Researcher: A lone histidine sits amid the site on our target, a STAS domain-containing protein from the TACK group. The binder is an antibody Fv.

The target sequence is MSERRKVLIDVFPTGICGCGQRQSENIELFNLMREVKRDFEGKVELNIMDYGTHIDEALLRLNQILEASGKGRLIELGLGAQLFRSLIPLIAINGKIAFTTSVPSKEALYAKIREALMT

The starting design is VH: QVQLVQSGGGVVQPRRSLRLSCAASGFTFEVFAMHWVRQAPGKGLEWVAVIRALGKIKYYADSVKGRFTVSRDNSKNTLYLQMNSLRAEDTSVYYCAREKPFSISPNGPSRYLDTWGQGTLVTVSS VL: QPVLTQPPSASGSPGQRVTISCSGSSSNIGSSEVNWYQQLPGTAPKLLIYSNDLRASGVPDRFSGSKSGTSASLAISGLQSEDEAVYYCAAPDSSLNYATVFGGGTKLTVL

Co-folded model of the target and the binder:
Amino acid sequence: MSERRKVLIDVFPTGICGCGQRQSENIELFNLMREVKRDFEGKVELNIMDYGTHIDEALLRLNQILEASGKGRLIELGLGAQLFRSLIPLIAINGKIAFTTSVPSKEALYAKIREALMT
Amino acid sequence: QVQLVQSGGGVVQPRRSLRLSCAASGFTFEVFAMHWVRQAPGKGLEWVAVIRALGKIKYYADSVKGRFTVSRDNSKNTLYLQMNSLRAEDTSVYYCAREKPFSISPNGPSRYLDTWGQGTLVTVSS
Amino acid sequence: QPVLTQPPSASGSPGQRVTISCSGSSSNIGSSEVNWYQQLPGTAPKLLIYSNDLRASGVPDRFSGSKSGTSASLAISGLQSEDEAVYYCAAPDSSLNYATVFGGGTKLTVL
């Protein structure tokens, strides 16, 4: 465990405004994350953001991921809400952006997780 | 290695004060809500307090409201519990714990404590 | 104030299946997801099950959780002597600004 690092997966769901149209996309995303937890048990750590109760935690983490990915911070750019909405759903792997704007296929996600596990 | 290492416990007299510390390492402390949970000798777990990432939103159990203050110093990766006006019934092992926000479905919030400190005994006796 | 209700004790023989119940209300289990913690003697609690039925890292698949209405259940199959511990259920409670409430704990004895 201590010599083999877990792959960190940060998940930013869609539907900040609570729009019903995107609820089915979040269900798809959450089902995919349950499969990831099952199939990579012990090898991944999932952090799924809860905007309803933990928006400040979500925004702080997103800014860290954007900085690590060379995109700058949302708050410093003055584009917070609009840019944030254009990026979600977002998945980061080991603190760097892997997927934005839509739920990836299981194949694409698993390929990136396996690649991260090999490093 | 995600770790929470606690300090600051001891034996104190009633109506005195004590501050507990919980030092975090191995994760980005500032983006996690943090909790205090206590356990009286031979008893079950009792939630005490939560502080969110920015340190402005805090909630307390009724049994400690007005006497205990939770705080955090994100620059030192440290969580604190200031315990004032201590009573015999505050005698407990105090645990700090990291909350990981995780929601899989529309079933409501899932707030679980995935990492716990080793515990710090506070004994309030005359 | 709200405390989730668990039996104070449970027991089973090695290899058997034991179930630990947890009863709450619409403000906690009925509206939030349930977590389970294992506390071995003399140690800090450890996350066992989260989000009703997901196992924490390193937890064997013989541990399983479920939720129905305002009740939850932890099942342990293939019981082993190292499973002897106190088990706590927990959930956020909406009437308490989603503060966590715990069950009273169930002391599991392996016969």

Modeller: Every structure and binding effect here is computed, not measured. Numbering runs sequentially along each chain. Binder residues carry VH or VL; the rest, like that histidine, His54, are the target's.

Researcher: The first trial pairs VH Ala53→Asn with VL Asp53→Lys. The alanine rests against Glu57 and hydrogen-bonds to it through its backbone; the aspartate salt-bridges Arg34. Worth it?

Modeller: Probably not; binding is predicted to fall sharply, and no reliable pose emerges. Lysine may repel Arg34, or asparagine may crowd Glu57, but neither is tested alone.

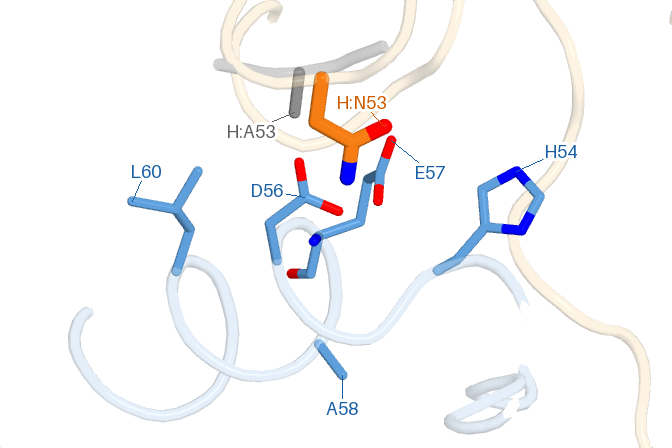
VH Ala53→Asn overlaid on the earlier pose near Asp56, Glu57 and Leu60, with the old side chain gray, the new orange and target residues blue. Each close-up shows one of several predicted models, with close polar atoms joined by dashes; some don't hold up in repeat predictions, and the text doesn't count them.

Researcher: VH Arg98 salt-bridges Glu45. Does Arg98→Trp improve complementarity?

Modeller: No, predicted binding is about unchanged. Tryptophan only grazes Glu45, while VH Phe32 gains packing on Asn47. Either the bridge matters little or shifts elsewhere compensate. The arginine stays.

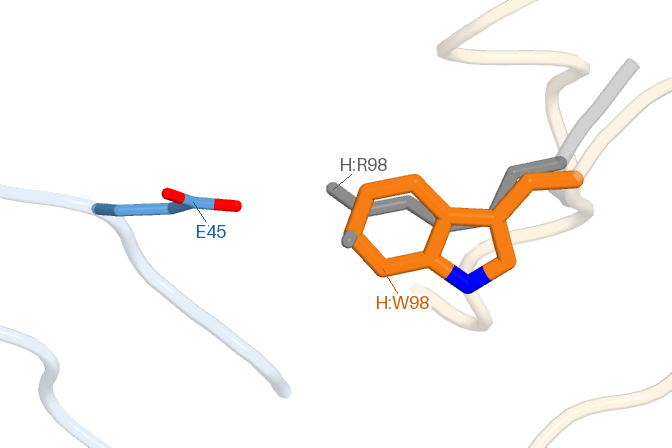
VH Arg98→Trp beside Glu45.

Researcher: VH Thr28 just brushes Arg61 and Gln64. How does Thr28→Asn affect the favourability of binding?

Modeller: It goes up in the prediction. Asparagine hydrogen-bonds to Gln64, probably because its amide reaches further than threonine's hydroxyl. This design becomes the incumbent, the basis for further changes.

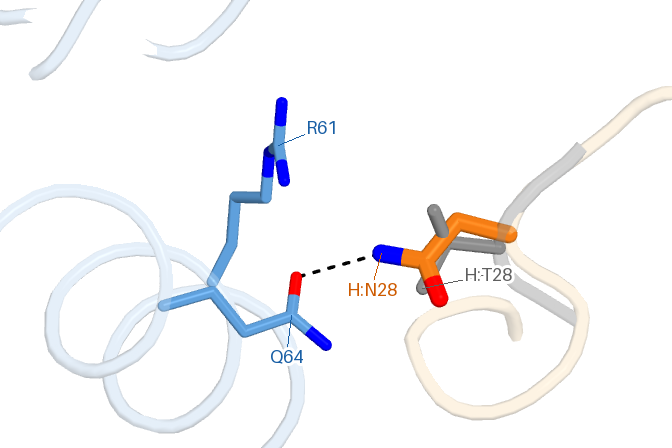
VH Thr28→Asn beside Arg61 and Gln64.

Researcher: Take VH Leu54→Ile, VH Pro101→Lys and VL Tyr98→Arg together. The leucine packs against Asp56 and Leu60, the proline meets His54 and bonds to Ile48 backbone to backbone, and the tyrosine skims Thr53. Which way is binding pushed?

Modeller: Steeply downward, by prediction, with no dependable pose. Losing proline's rigidity could unsettle CDR-H3, though any of the three might be responsible.

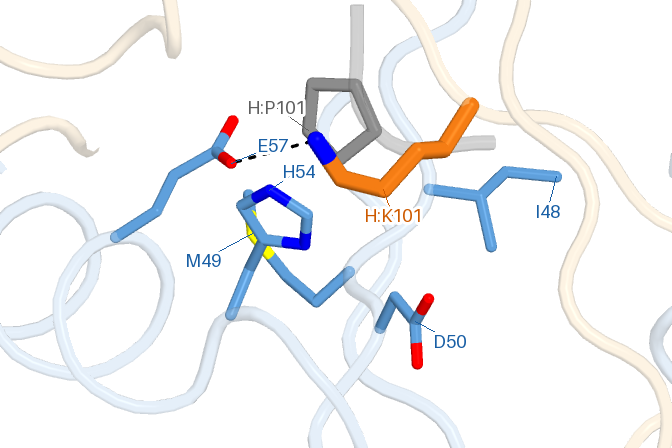
VH Pro101→Lys near Ile48, Met49, Asp50, His54 and Glu57.

Researcher: VL Leu54 lightly touches Arg34 and Lys37. After Leu54→Asn, does the binder attach better?

Modeller: No, it is expected to attach far less well. Asparagine holds no stable contact, and the links from VH Arg52 to Asp56 and VH Pro101 to Ile48 break. The leucine's faint contacts don't explain so large a loss; perhaps it supports its loop's shape.

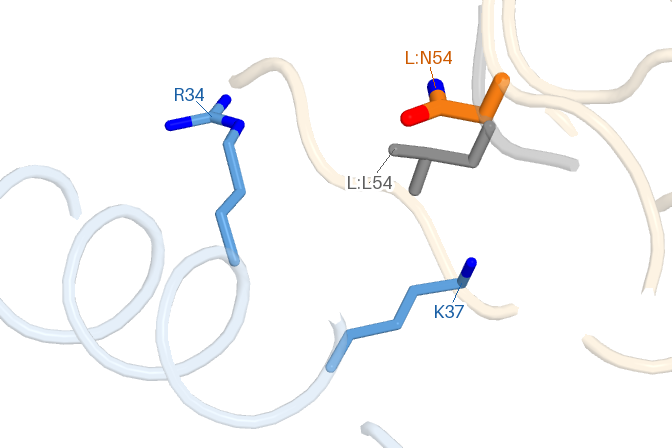
VL Leu54→Asn beside Arg34 and Lys37.

Researcher: VH Phe102 lies against Leu46 and Ile48 and hydrogen-bonds to the Ile48 backbone. What is your verdict on Phe102→Leu?

Modeller: Unfavourable; computed binding goes down. Leucine still touches Ile48 but loses Leu46, and both it and VH Pro101 lose their backbone bonds to Ile48. The broad ring seems to seat the loop along this strand.

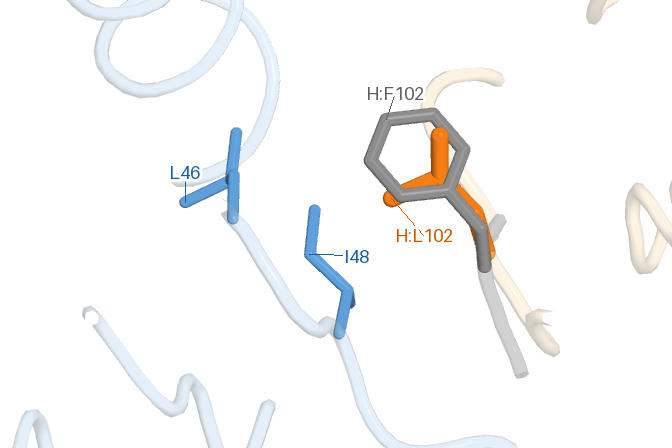
VH Phe102→Leu against Leu46 and Ile48.

Researcher: I'm thinking about VH Arg52→Glu with VH Ser105→Lys. The arginine salt-bridges Asp56 and Glu57 and bonds to the Thr53 backbone; the serine hardly reaches Phe30. Worthwhile?

Modeller: Probably not; a large drop is predicted, and the pose is uncertain. Glutamate facing two carboxylates is the likely cause, although the lysine may contribute.

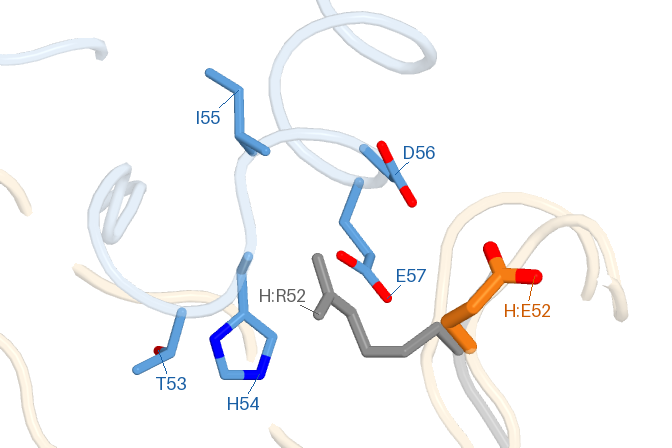
VH Arg52→Glu overlaid on the earlier pose near Thr53, Asp56 and Glu57.

Researcher: VH Val31 nestles against Leu60 and Arg61. Does Val31→Leu improve the fit?

Modeller: No, modelled binding worsens greatly, leaving no trustworthy pose. Both side chains are hydrophobic, so I suspect the longer leucine lacks room against this helix.

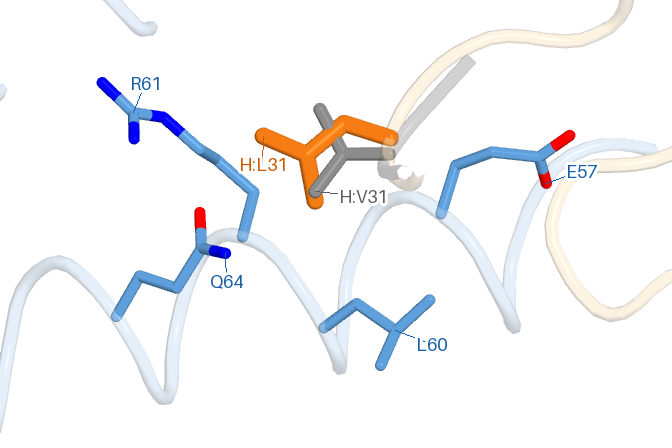
VH Val31→Leu near Glu57, Leu60, Arg61 and Gln64.

Researcher: VH Ile57 grazes Asp56, and VH Gly108 has no lasting target contact. What do Ile57→Lys and Gly108→Glu do to the energetics of binding?

Modeller: They become more favourable in the prediction. Lysine packs against Asp56 and takes over its salt bridge from VH Arg52, while VH Pro101 gains Asn47 and Met49. The glutamate finds no steady partner, so charge matching by lysine is the plausible reason, though it isn't isolated. Both changes join the incumbent.

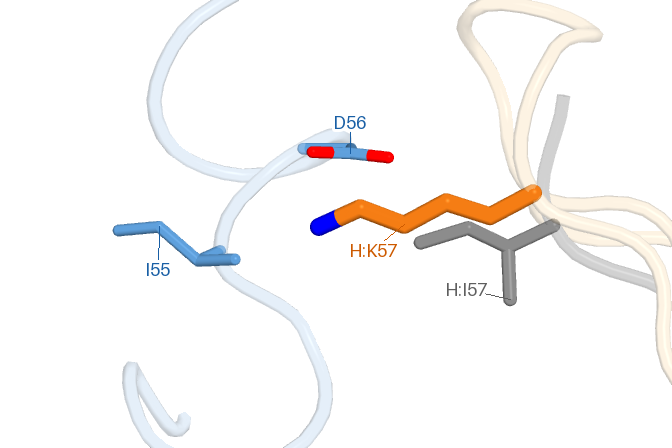
VH Ile57→Lys beside Ile55 and Asp56.

Researcher: VH Ile104 leans on Phe30 and Arg34. In which direction does Ile104→Met push binding?

Modeller: Downward, as computed, even though methionine keeps those neighbours and adds Met33 and Ile48. The contacts don't account for that. A flexible side chain may cost more to immobilise than branched isoleucine.

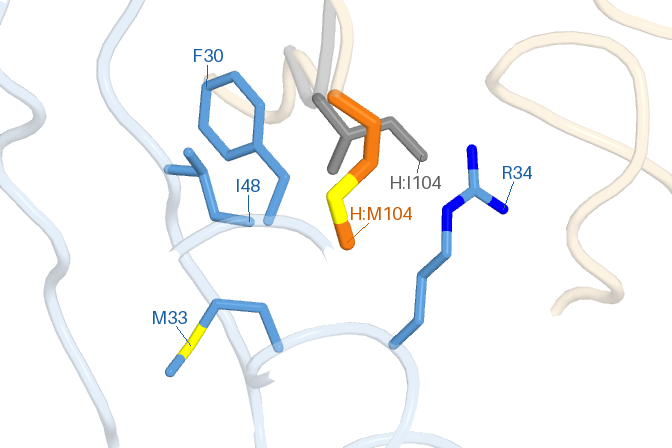
VH Ile104→Met among Phe30, Met33, Arg34 and Ile48.

Researcher: Now combine VH Phe102→Leu with VH Ile104→Asp, replacing the ring on Leu46 and Ile48 and the isoleucine on Phe30 and Arg34. Is attachment better than the incumbent's?

Modeller: No, it is predicted to be much weaker. Aspartate salt-bridges Lys37 but leaves Phe30, leucine again misses Leu46, and VH Pro101 loses Asn47, Ile48 and Met49. Apparently a new ion pair cannot replace the hydrophobic packing. The leucine already hurt on its own, so aspartate's share is unclear.

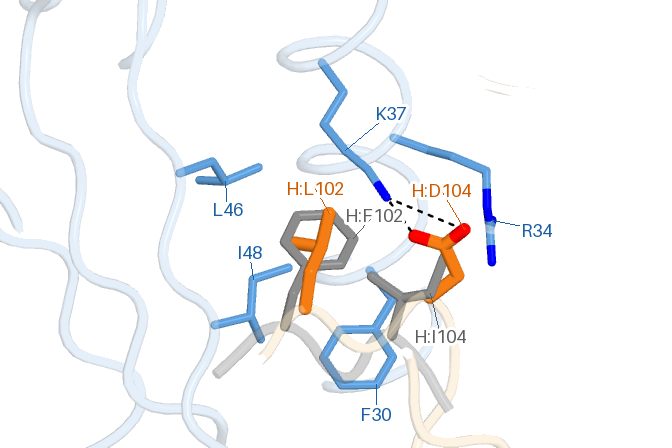
VH Phe102→Leu and Ile104→Asp near Phe30, Arg34, Lys37, Leu46 and Ile48.

Researcher: What verdict do VH Ser103→Thr, Ser110→Gly and Arg111→Gly get together? VH Ser103 bonds to the Ile48 backbone and touches Asp50. VH Ser110 skirts Asp50, Thr53 and His54, and VH Arg111 packs against Thr53 and bonds to its backbone.

Modeller: Favourable; predicted binding goes up, making this the incumbent. Threonine keeps serine's contacts and the glycines scarcely meet the target, but VH Arg52 and Ala53 now pack against Asp56, and VH Lys100 hydrogen-bonds to Asn47. Shedding bulk may let the loops settle closer, though no single change can take the credit.

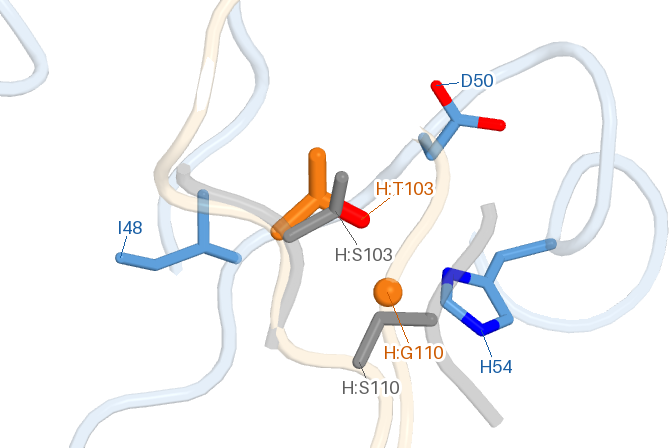
VH Ser103→Thr and Ser110→Gly near Ile48, Asp50 and His54.

Researcher: VH Glu99 hydrogen-bonds to His54. Is Glu99→Leu worth making?

Modeller: Probably not; binding is expected to fall a long way. Leucine only brushes His54, which bonds to the VH Gly110 backbone instead, and packing on Asp56 and Asn47 loosens. The carboxylate's bond to the histidine probably helps position the surrounding loops.

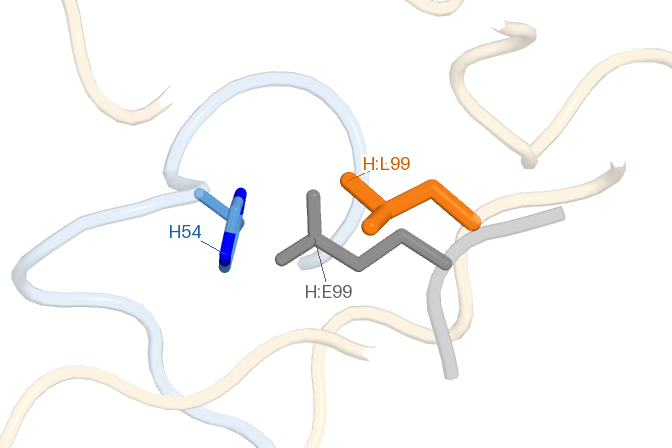
VH Glu99→Leu beside His54.

Researcher: VH Leu54 covers Asp56 and Leu60. VH Pro101 packs against Asn47, Met49 and His54 and bonds to the Ile48 backbone. Do Leu54→Gly and Pro101→Gly improve complementarity?

Modeller: No, computed binding is far worse. The first glycine loses steady contact, the second has only a backbone bond to His54, and VH Phe102 slips off Leu46. Lost packing and added flexibility could both matter, and the two changes can't be separated.

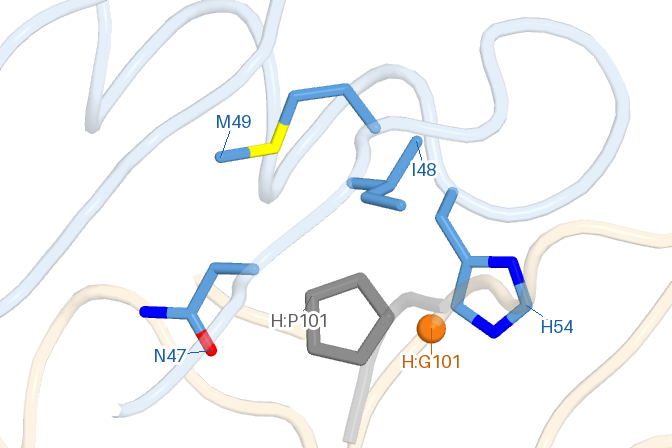
VH Pro101→Gly near Asn47, Ile48, Met49 and His54.

Researcher: Which design is best overall?

Modeller: The incumbent carrying VH Thr28→Asn, Ile57→Lys, Ser103→Thr, Gly108→Glu, Ser110→Gly and Arg111→Gly. It is predicted to bind far better than the start, with a confidently modelled interface.

Its sequence is VH: QVQLVQSGGGVVQPRRSLRLSCAASGFNFEVFAMHWVRQAPGKGLEWVAVIRALGKKKYYADSVKGRFTVSRDNSKNTLYLQMNSLRAEDTSVYYCAREKPFTISPNEPGGYLDTWGQGTLVTVSS VL: QPVLTQPPSASGSPGQRVTISCSGSSSNIGSSEVNWYQQLPGTAPKLLIYSNDLRASGVPDRFSGSKSGTSASLAISGLQSEDEAVYYCAAPDSSLNYATVFGGGTKLTVL

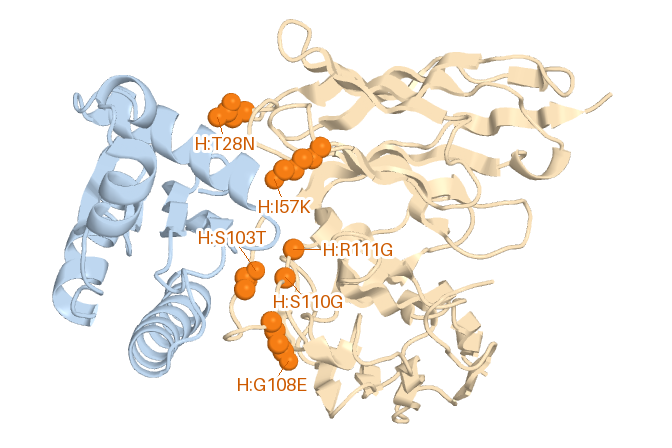
The final complex, with the target pale blue, the binder pale orange and side chains that differ from the start as orange spheres.

Researcher: So what does this target want from a binder?

Modeller: The predictions favour a CDR-H3 that pairs its backbone with Ile48, with an aromatic VH Phe102 over Leu46, a branched hydrophobic VH Ile104 against Phe30, and VH Glu99 bonding to His54. Along the helix, they favour compact VH Val31 at Leu60 and an amide, VH Asn28, for Gln64. VL Leu54 is best kept despite its light contact.

Evidence from combined changes is less certain, but points to positive VH Arg52 and Lys57 facing Glu57 and Asp56, acidic VL Asp53 facing Arg34, and packing from VH Leu54 and rigid Pro101. The bridge from VH Arg98 to Glu45 looks replaceable. The predictions argue against facing like charges, enlarging snug side chains, and trading hydrophobic packing for a salt bridge.